# Changing a minibinder against ribonuclease Sa

The target is bacterial guanyl-specific ribonuclease Sa.

Target sequence: MRRAVQARWWLFIGLLLCLPPFAQARSHHSHVADAGPAISVADLPPEARTTWRLIRHGGDFPYRRDGVVFGNYEHVLPQRPRGYYHEYTVKTPGARDRGARRIVCGVVPECYYTDNHYRTFRRIEE

Starting binder: MTFKEIIEILIEITEYAKENGISNEELYDLLSKALQEFMYEEAKNLTRKEIRKVYDMGDGFFDLDGGVITKEELIEFLEKVKQ

All structures and binding outcomes here are computer predictions, not laboratory measurements.

## Helices 2 and 3 of the binder

Is the A34V, Y40W mutant predicted to outperform the starting design? No, it underperforms badly, and the start remains the working design. In helix 2, valine at 34 only grazes the target's I13, as alanine does. Y40 lies against the target's Q24 and R82, whereas tryptophan keeps R82 and trades Q24 for Y73. The binder shifts, and its F62 leaves the target's R98. The larger ring may force this move, but neither change is tested alone.

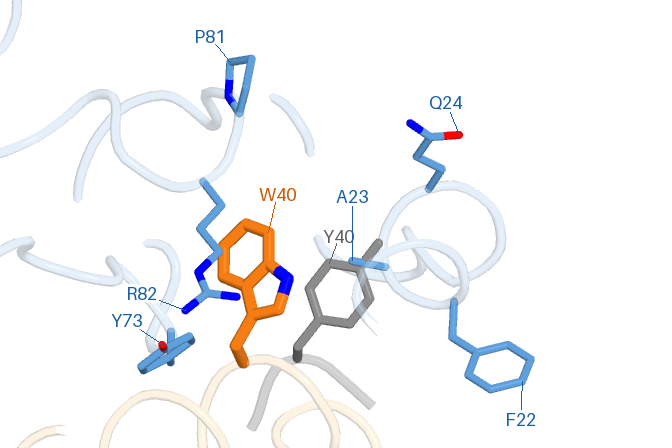
Y40W near the target's Q24, Y73 and R82, with the old side chain gray, the new one orange and target residues blue. Each close-up shows one of several predicted models, with close polar atoms joined by dashes; the text counts only contacts that most of the models share.

Does predicted binding drop with D65Y? No, it climbs, and this mutant becomes the working design. The helix 3 aspartate gives up a salt bridge with the target's R65, and the tyrosine merely brushes the target's R64. The benefit may be indirect, since the binder's D63 now rests against the target's D97 and hydrogen-bonds to the backbone of R98.

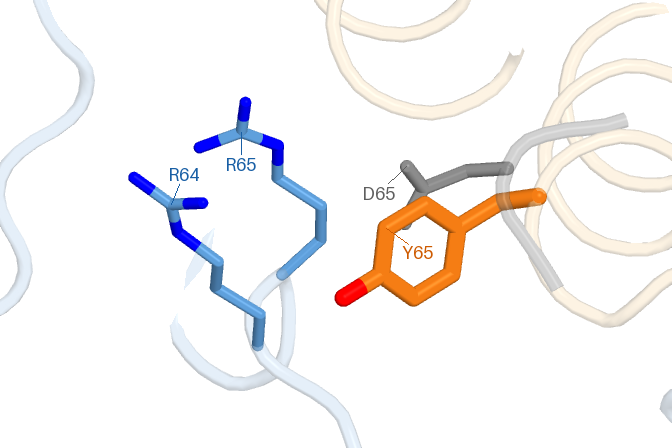
D65Y beside the target's R64 and R65.

What is the verdict on Q36D with G58E? Favorable: predicted binding is stronger, and both changes are carried forward. Q36 in helix 2 hardly reaches the target's V69, while aspartate forms a salt bridge with the target's R65. In helix 3, G58 has no steady partner, and glutamate lands near the like charge of the target's E87. The binder shifts, and its D29 switches from the target's R65 to R64. An extra acid plausibly suits these arginines, though the credit cannot be divided between the changes.

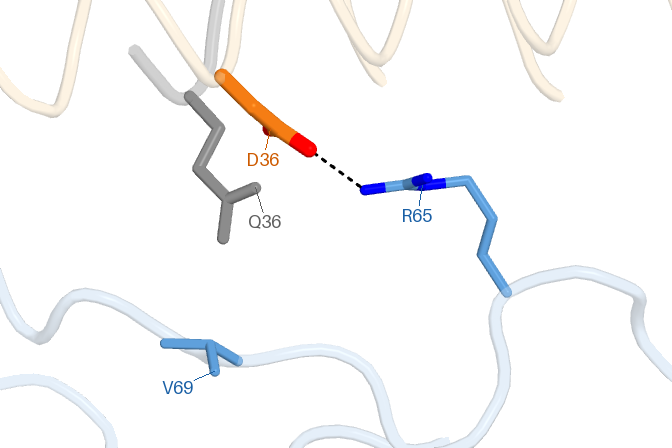
Q36D with the target's R65 and V69.

Do Y28F and Y55L reduce the binder's hold on the target? Yes, the modelled hold is greatly reduced, so the working design stays. At 28 in helix 2, phenylalanine keeps the target's R65 but loses R64. Y55 in helix 3 nestles among the target's F70, Y73 and Y118, and leucine reaches only Y118 in a shifted pose. Leucine probably cannot fill this aromatic site, although the change at 28 may contribute.

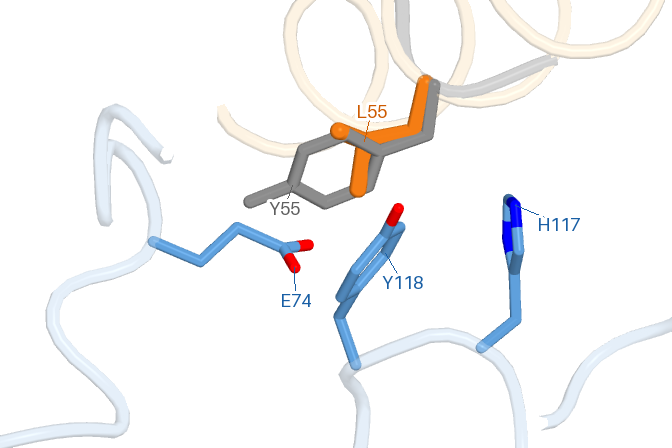
Y55L near the target's E74, H117 and Y118, with the old binder laid onto the new pose.

Does the A43E, G67A mutant outperform the working design? No, it is predicted to do far worse and is dropped. A43 in helix 2 sits against the target's Y73, and glutamate keeps that contact while adding a hydrogen bond to H75. Alanine at loop position 67 loses glycine's faint touch on the target's R96. The pose moves, separating the binder's D36 from the target's R65 and its F62 from T89. Either position may need its small residue, for close packing at 43 or backbone freedom at 67.

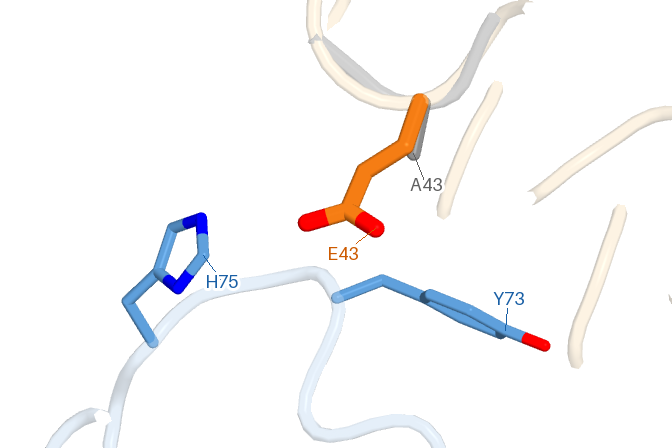
A43E beside the target's Y73 and H75, with the old binder laid onto the new pose.

## The end of helix 3

Does binding drop with G66R? No, it holds steady in the prediction, and the change is not kept. Glycine has no lasting contact, while arginine lies against the target's Y63. Arginine often pairs well with an aromatic ring, but here that contact brings no evident gain.

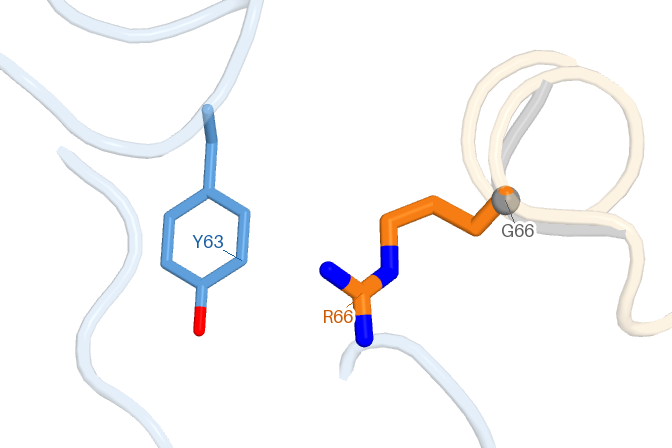
G66R beside the target's Y63, with the old binder laid onto the new pose.

What is the verdict on G66R together with Y65D? Favorable: stronger binding is predicted, and this becomes the working design. The binder's Y65 only leans on the target's R64, whereas the restored aspartate forms salt bridges with both R64 and R65. The binder's R66 meets the target's Y63 and hydrogen-bonds to the backbone of R96. As the pose shifts, the binder's F62 gains contact with the target's R65, and D36 trades that arginine for R82.

Since G66R alone is neutral, the return to aspartate appears to matter. Yet tyrosine is preferred before positions 36, 58 and 66 change, so the better residue at 65 seems to depend on its surroundings.

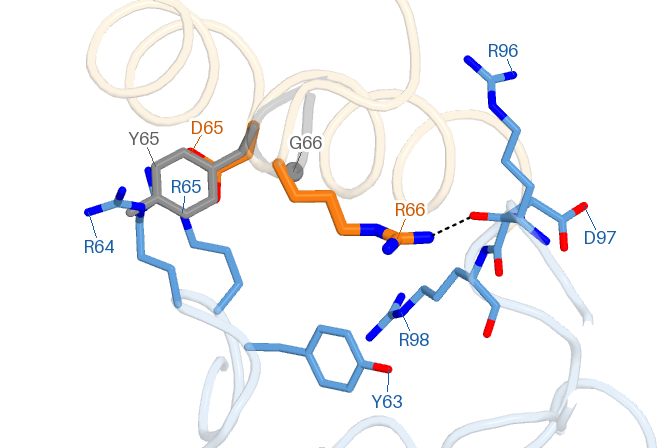
Y65D and G66R among the target's Y63, R64, R65 and R96, with the old binder laid onto the new pose.

Do D36E and R66E loosen the binder's hold? No, the predicted hold is about the same, and neither is adopted. Glutamate at 36 preserves the salt bridge with the target's R82 but loses the backbone hydrogen bond. At 66, glutamate gives up the bond to the target's R96 and only skims Y63 and R64. That even a charge reversal is tolerated suggests that arginine at 66 is not essential.

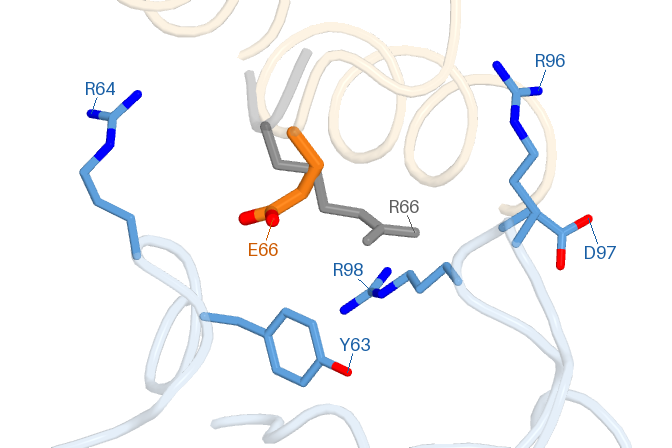
R66E near the target's Y63, R64 and R96.

## Around the target's R64 and R65

Is the E25Q, F62Y mutant expected to outperform the working design? No, they perform alike, and the working design stands. Glutamine at 25 in helix 2 loses the salt bridge with the target's R64, but still lies against it and keeps a backbone hydrogen bond with R65. Tyrosine at 62 in helix 3 retains phenylalanine's contacts with the target's Y63, R65, T89 and R98, adding a hydrogen bond to T89. Either ring seems to fit, though a small gain and a small loss could be cancelling.

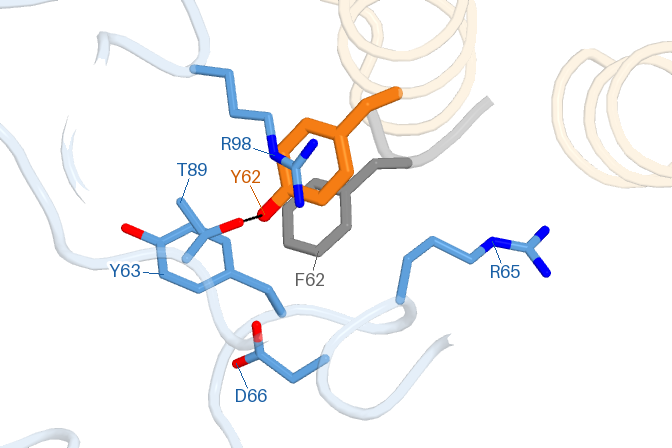
F62Y among the target's Y63, R65, T89 and R98.

Does predicted binding drop with Y28V and D36E? No, it holds steady, and neither is retained. Valine touches the target's R65 just as tyrosine does. Glutamate at 36 this time finds no steady partner, losing the target's R82, while the binder's S32 gains a hydrogen bond to R65. Position 28 apparently needs no ring, which points toward Y55L as the costlier half of the Y28F, Y55L mutant.

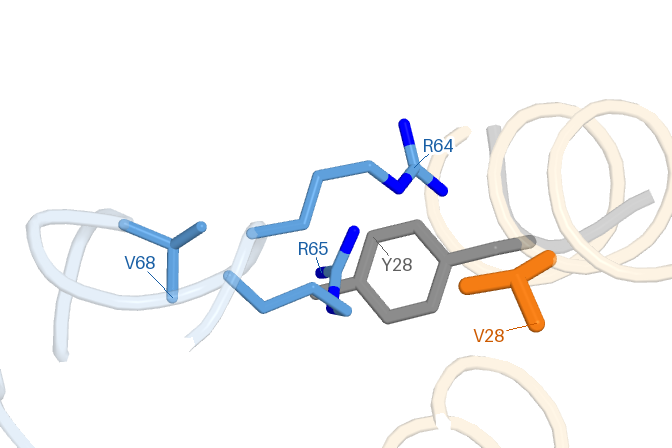
Y28V near the target's R64, R65 and V68.

What is the verdict on E25V alone? Indifferent: no real change is predicted, so glutamate stays. Valine cannot form the salt bridge with the target's R64, but keeps the packing there and the backbone hydrogen bond with R65. The binder's I13 also slips off the target's W9. The charge at 25 looks dispensable, perhaps because surface salt bridges compete with water.

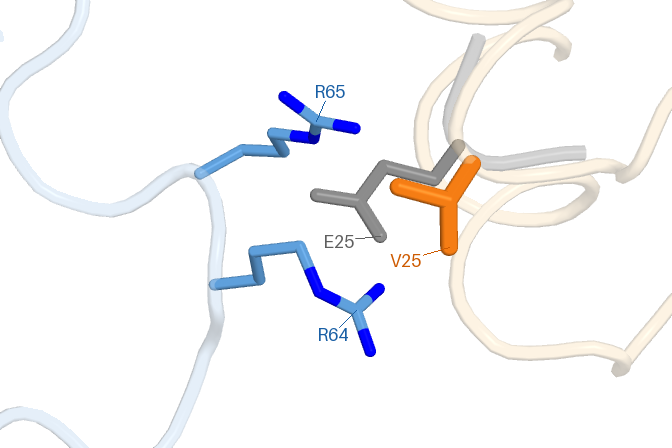
E25V beside the target's R64 and R65.

## Along helix 3 and across to helices 1 and 2

Do R52I and F62L weaken the binder's hold? Yes, the computed hold is much weaker, and both are discarded. R52 in helix 3 forms a salt bridge with the target's E74, hydrogen-bonds to the side chain and backbone of H117, and lies against R119 despite their like charges. Isoleucine, with no polar group, merely rests on H117. Leucine at 62 exchanges all the ring's partners for the target's V68. The binder shifts, and its I51 and Y55 lose the target's Y73 and E74, respectively. With both sites disrupted, neither change can take all the blame.

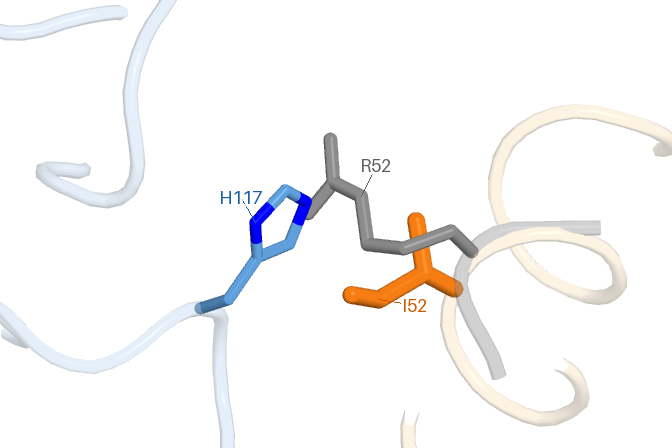
R52I beside the target's H117, with the old binder laid onto the new pose.

Does the M39K, R52Y mutant outperform the working design? No, its predicted binding is far worse, and it is set aside. M39 in helix 2 normally lies against the target's Y73, and lysine brings a charge to that nonpolar contact. Tyrosine at 52 lacks the charge that pairs with the target's E74. Either could be harmful, but the mutant cannot be placed reliably on the target, so its contacts offer no explanation.

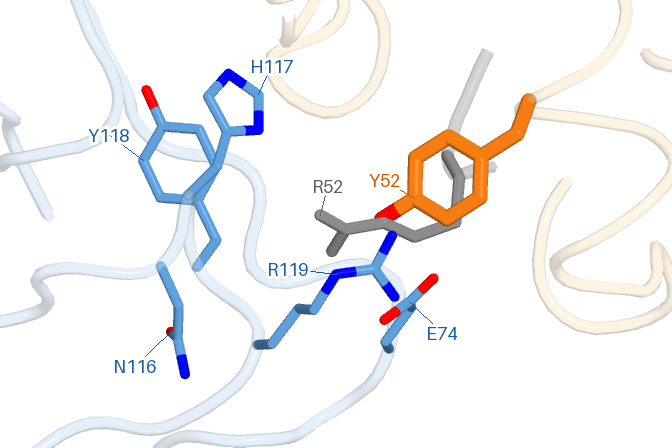
R52Y with the target's E74, H117 and R119.

Does binding drop with I6L and E25I? No, the modelled binding holds steady, and the working design is unchanged. Position 6 in helix 1 makes no consistent target contact with either residue. Isoleucine at 25 behaves like valine, losing the salt bridge but keeping the packing on the target's R64 and the backbone bond with R65.

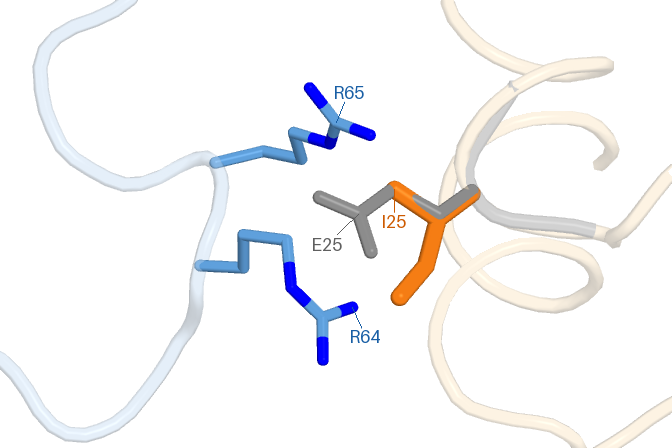
E25I beside the target's R64 and R65, with the old binder laid onto the new pose.

What is the verdict on D65Q with R66A? Unfavorable: weaker binding is predicted, so the binder keeps D65 and R66. Neutral glutamine still touches the target's R64 but forms no salt bridge with it or R65. Alanine loses the target's Y63 and R96, and the binder's F62 parts from the target's R65. Because glutamate is tolerated at 66, the lost charge at 65 is the likelier cause, though it is not isolated.

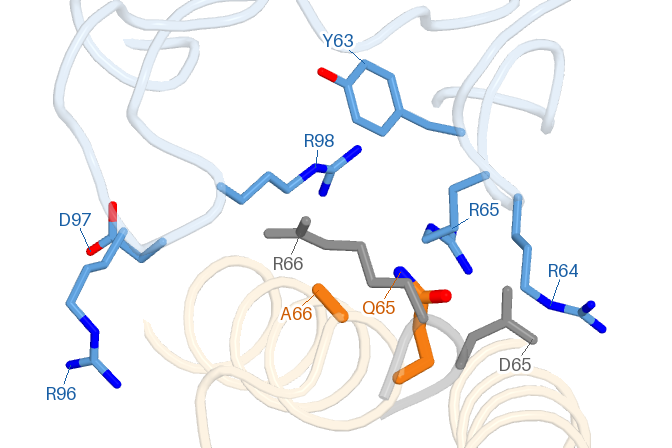
D65Q and R66A near the target's Y63, R64, R65 and R96.

Does E58R reduce the binder's hold? No, the predicted hold is essentially unaffected, and the change is not taken up. Glutamate sits near the target's negatively charged E87, while arginine only grazes the target's V68 and V69. Removing the apparent repulsion brings no benefit, so charge at 58 seems to matter little.

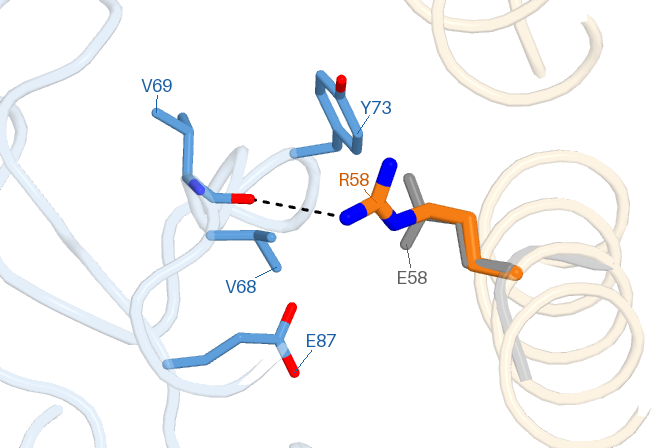
E58R near the target's V68, V69 and E87.

Is the D36H mutant predicted to outperform the working design? No, they perform alike, and aspartate remains. Histidine gives up the salt bridge and backbone hydrogen bond with the target's R82, making only light contact with it and Y73. Whatever the acid contributes when first introduced, it appears unnecessary in this pose.

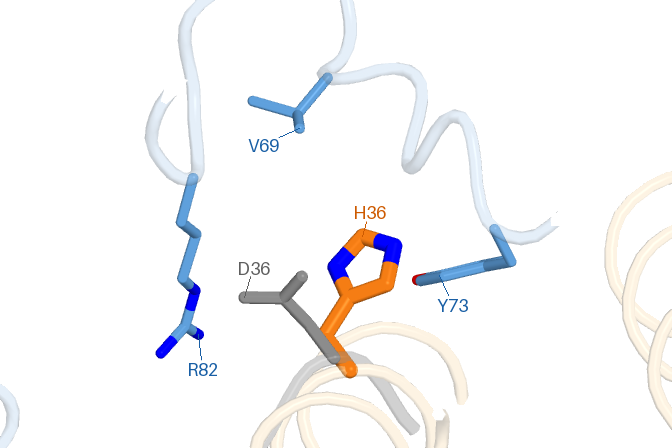
D36H near the target's V69, Y73 and R82.

Does predicted binding drop with I9L and R66K? No, it holds steady, and neither is carried forward. In helix 1, leucine loses isoleucine's slight contact with the target's W9, and the binder's I13 leaves W9 too. Lysine at 66 still lies against the target's Y63 but lacks the bond to the R96 backbone. These lost contacts all appear peripheral.

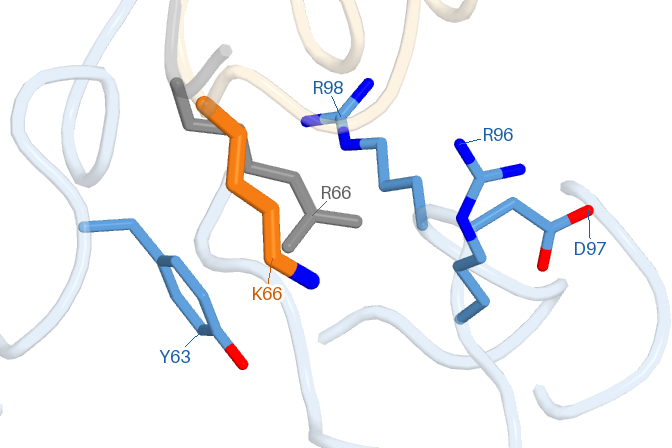
R66K near the target's Y63 and R96.

What is the verdict on R52H with F62L? Unfavorable: predicted binding is weaker, and the working design stays. Histidine hydrogen-bonds to the target's E74 and touches R119, but loses the salt bridge and the bonds to H117. Leucine at 62 keeps the target's R65 and R98 while losing Y63 and T89, and the binder's Y55 parts from the target's E74. This mutant suffers less than R52I, F62L and differs from it only at 52, which suggests that a polar partner for E74 helps. The cost of F62L alone remains unknown.

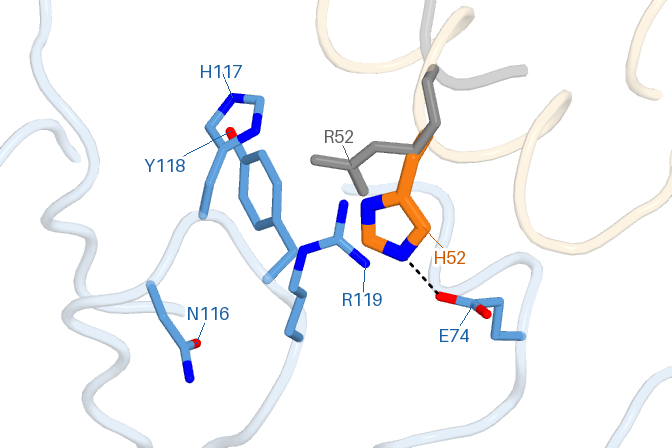
R52H near the target's E74, H117 and R119.

## The whole interface

The best design overall comes from the Y65D, G66R mutant: MTFKEIIEILIEITEYAKENGISNEELYDLLSKALDEFMYEEAKNLTRKEIRKVYDMEDGFFDLDRGVITKEELIEFLEKVKQ

It differs from the start by Q36D, G58E and G66R, with position 65 back at aspartate. It is predicted to bind far better than the start, with a confidently modelled interface.

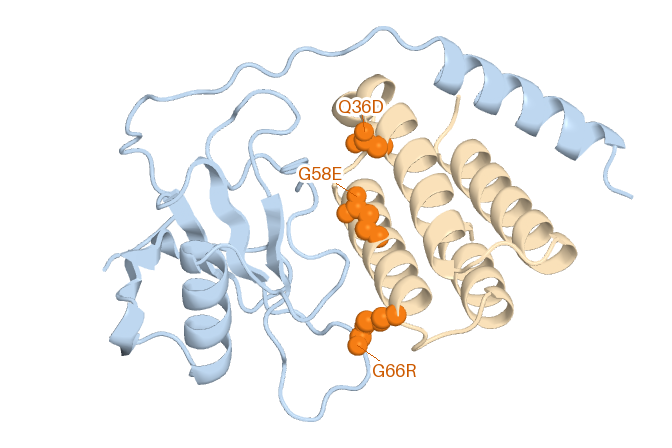
The final complex, with the target pale blue, the binder pale orange and side chains that differ from the start as orange spheres.

The predictions favor an interface carried mainly by helix 3, though much of the evidence comes from paired changes. Position 52 does best with arginine, reaching the target's E74 and H117. Position 55 appears to need a large aromatic among the target's F70, Y73 and Y118. At 62, phenylalanine or tyrosine fits between the target's Y63, R65, T89 and R98. In the final setting, position 65 favors an acid facing the target's R64 and R65. The binder's D59 pairs with the target's R98 and R102 but is never varied.

Binder positions 25, 28, 36, 58 and 66 accept quite different side chains with little predicted effect, as do 6 and 9 with conservative swaps. The predictions argue against losing the arginine at 52, replacing the rings at 55 or 62 with leucine, or neutralizing 65 with glutamine. They also counsel caution around the target's Y73, since the mutants that put lysine at 39, tryptophan at 40 or glutamate at 43 all fare far worse, each alongside another change.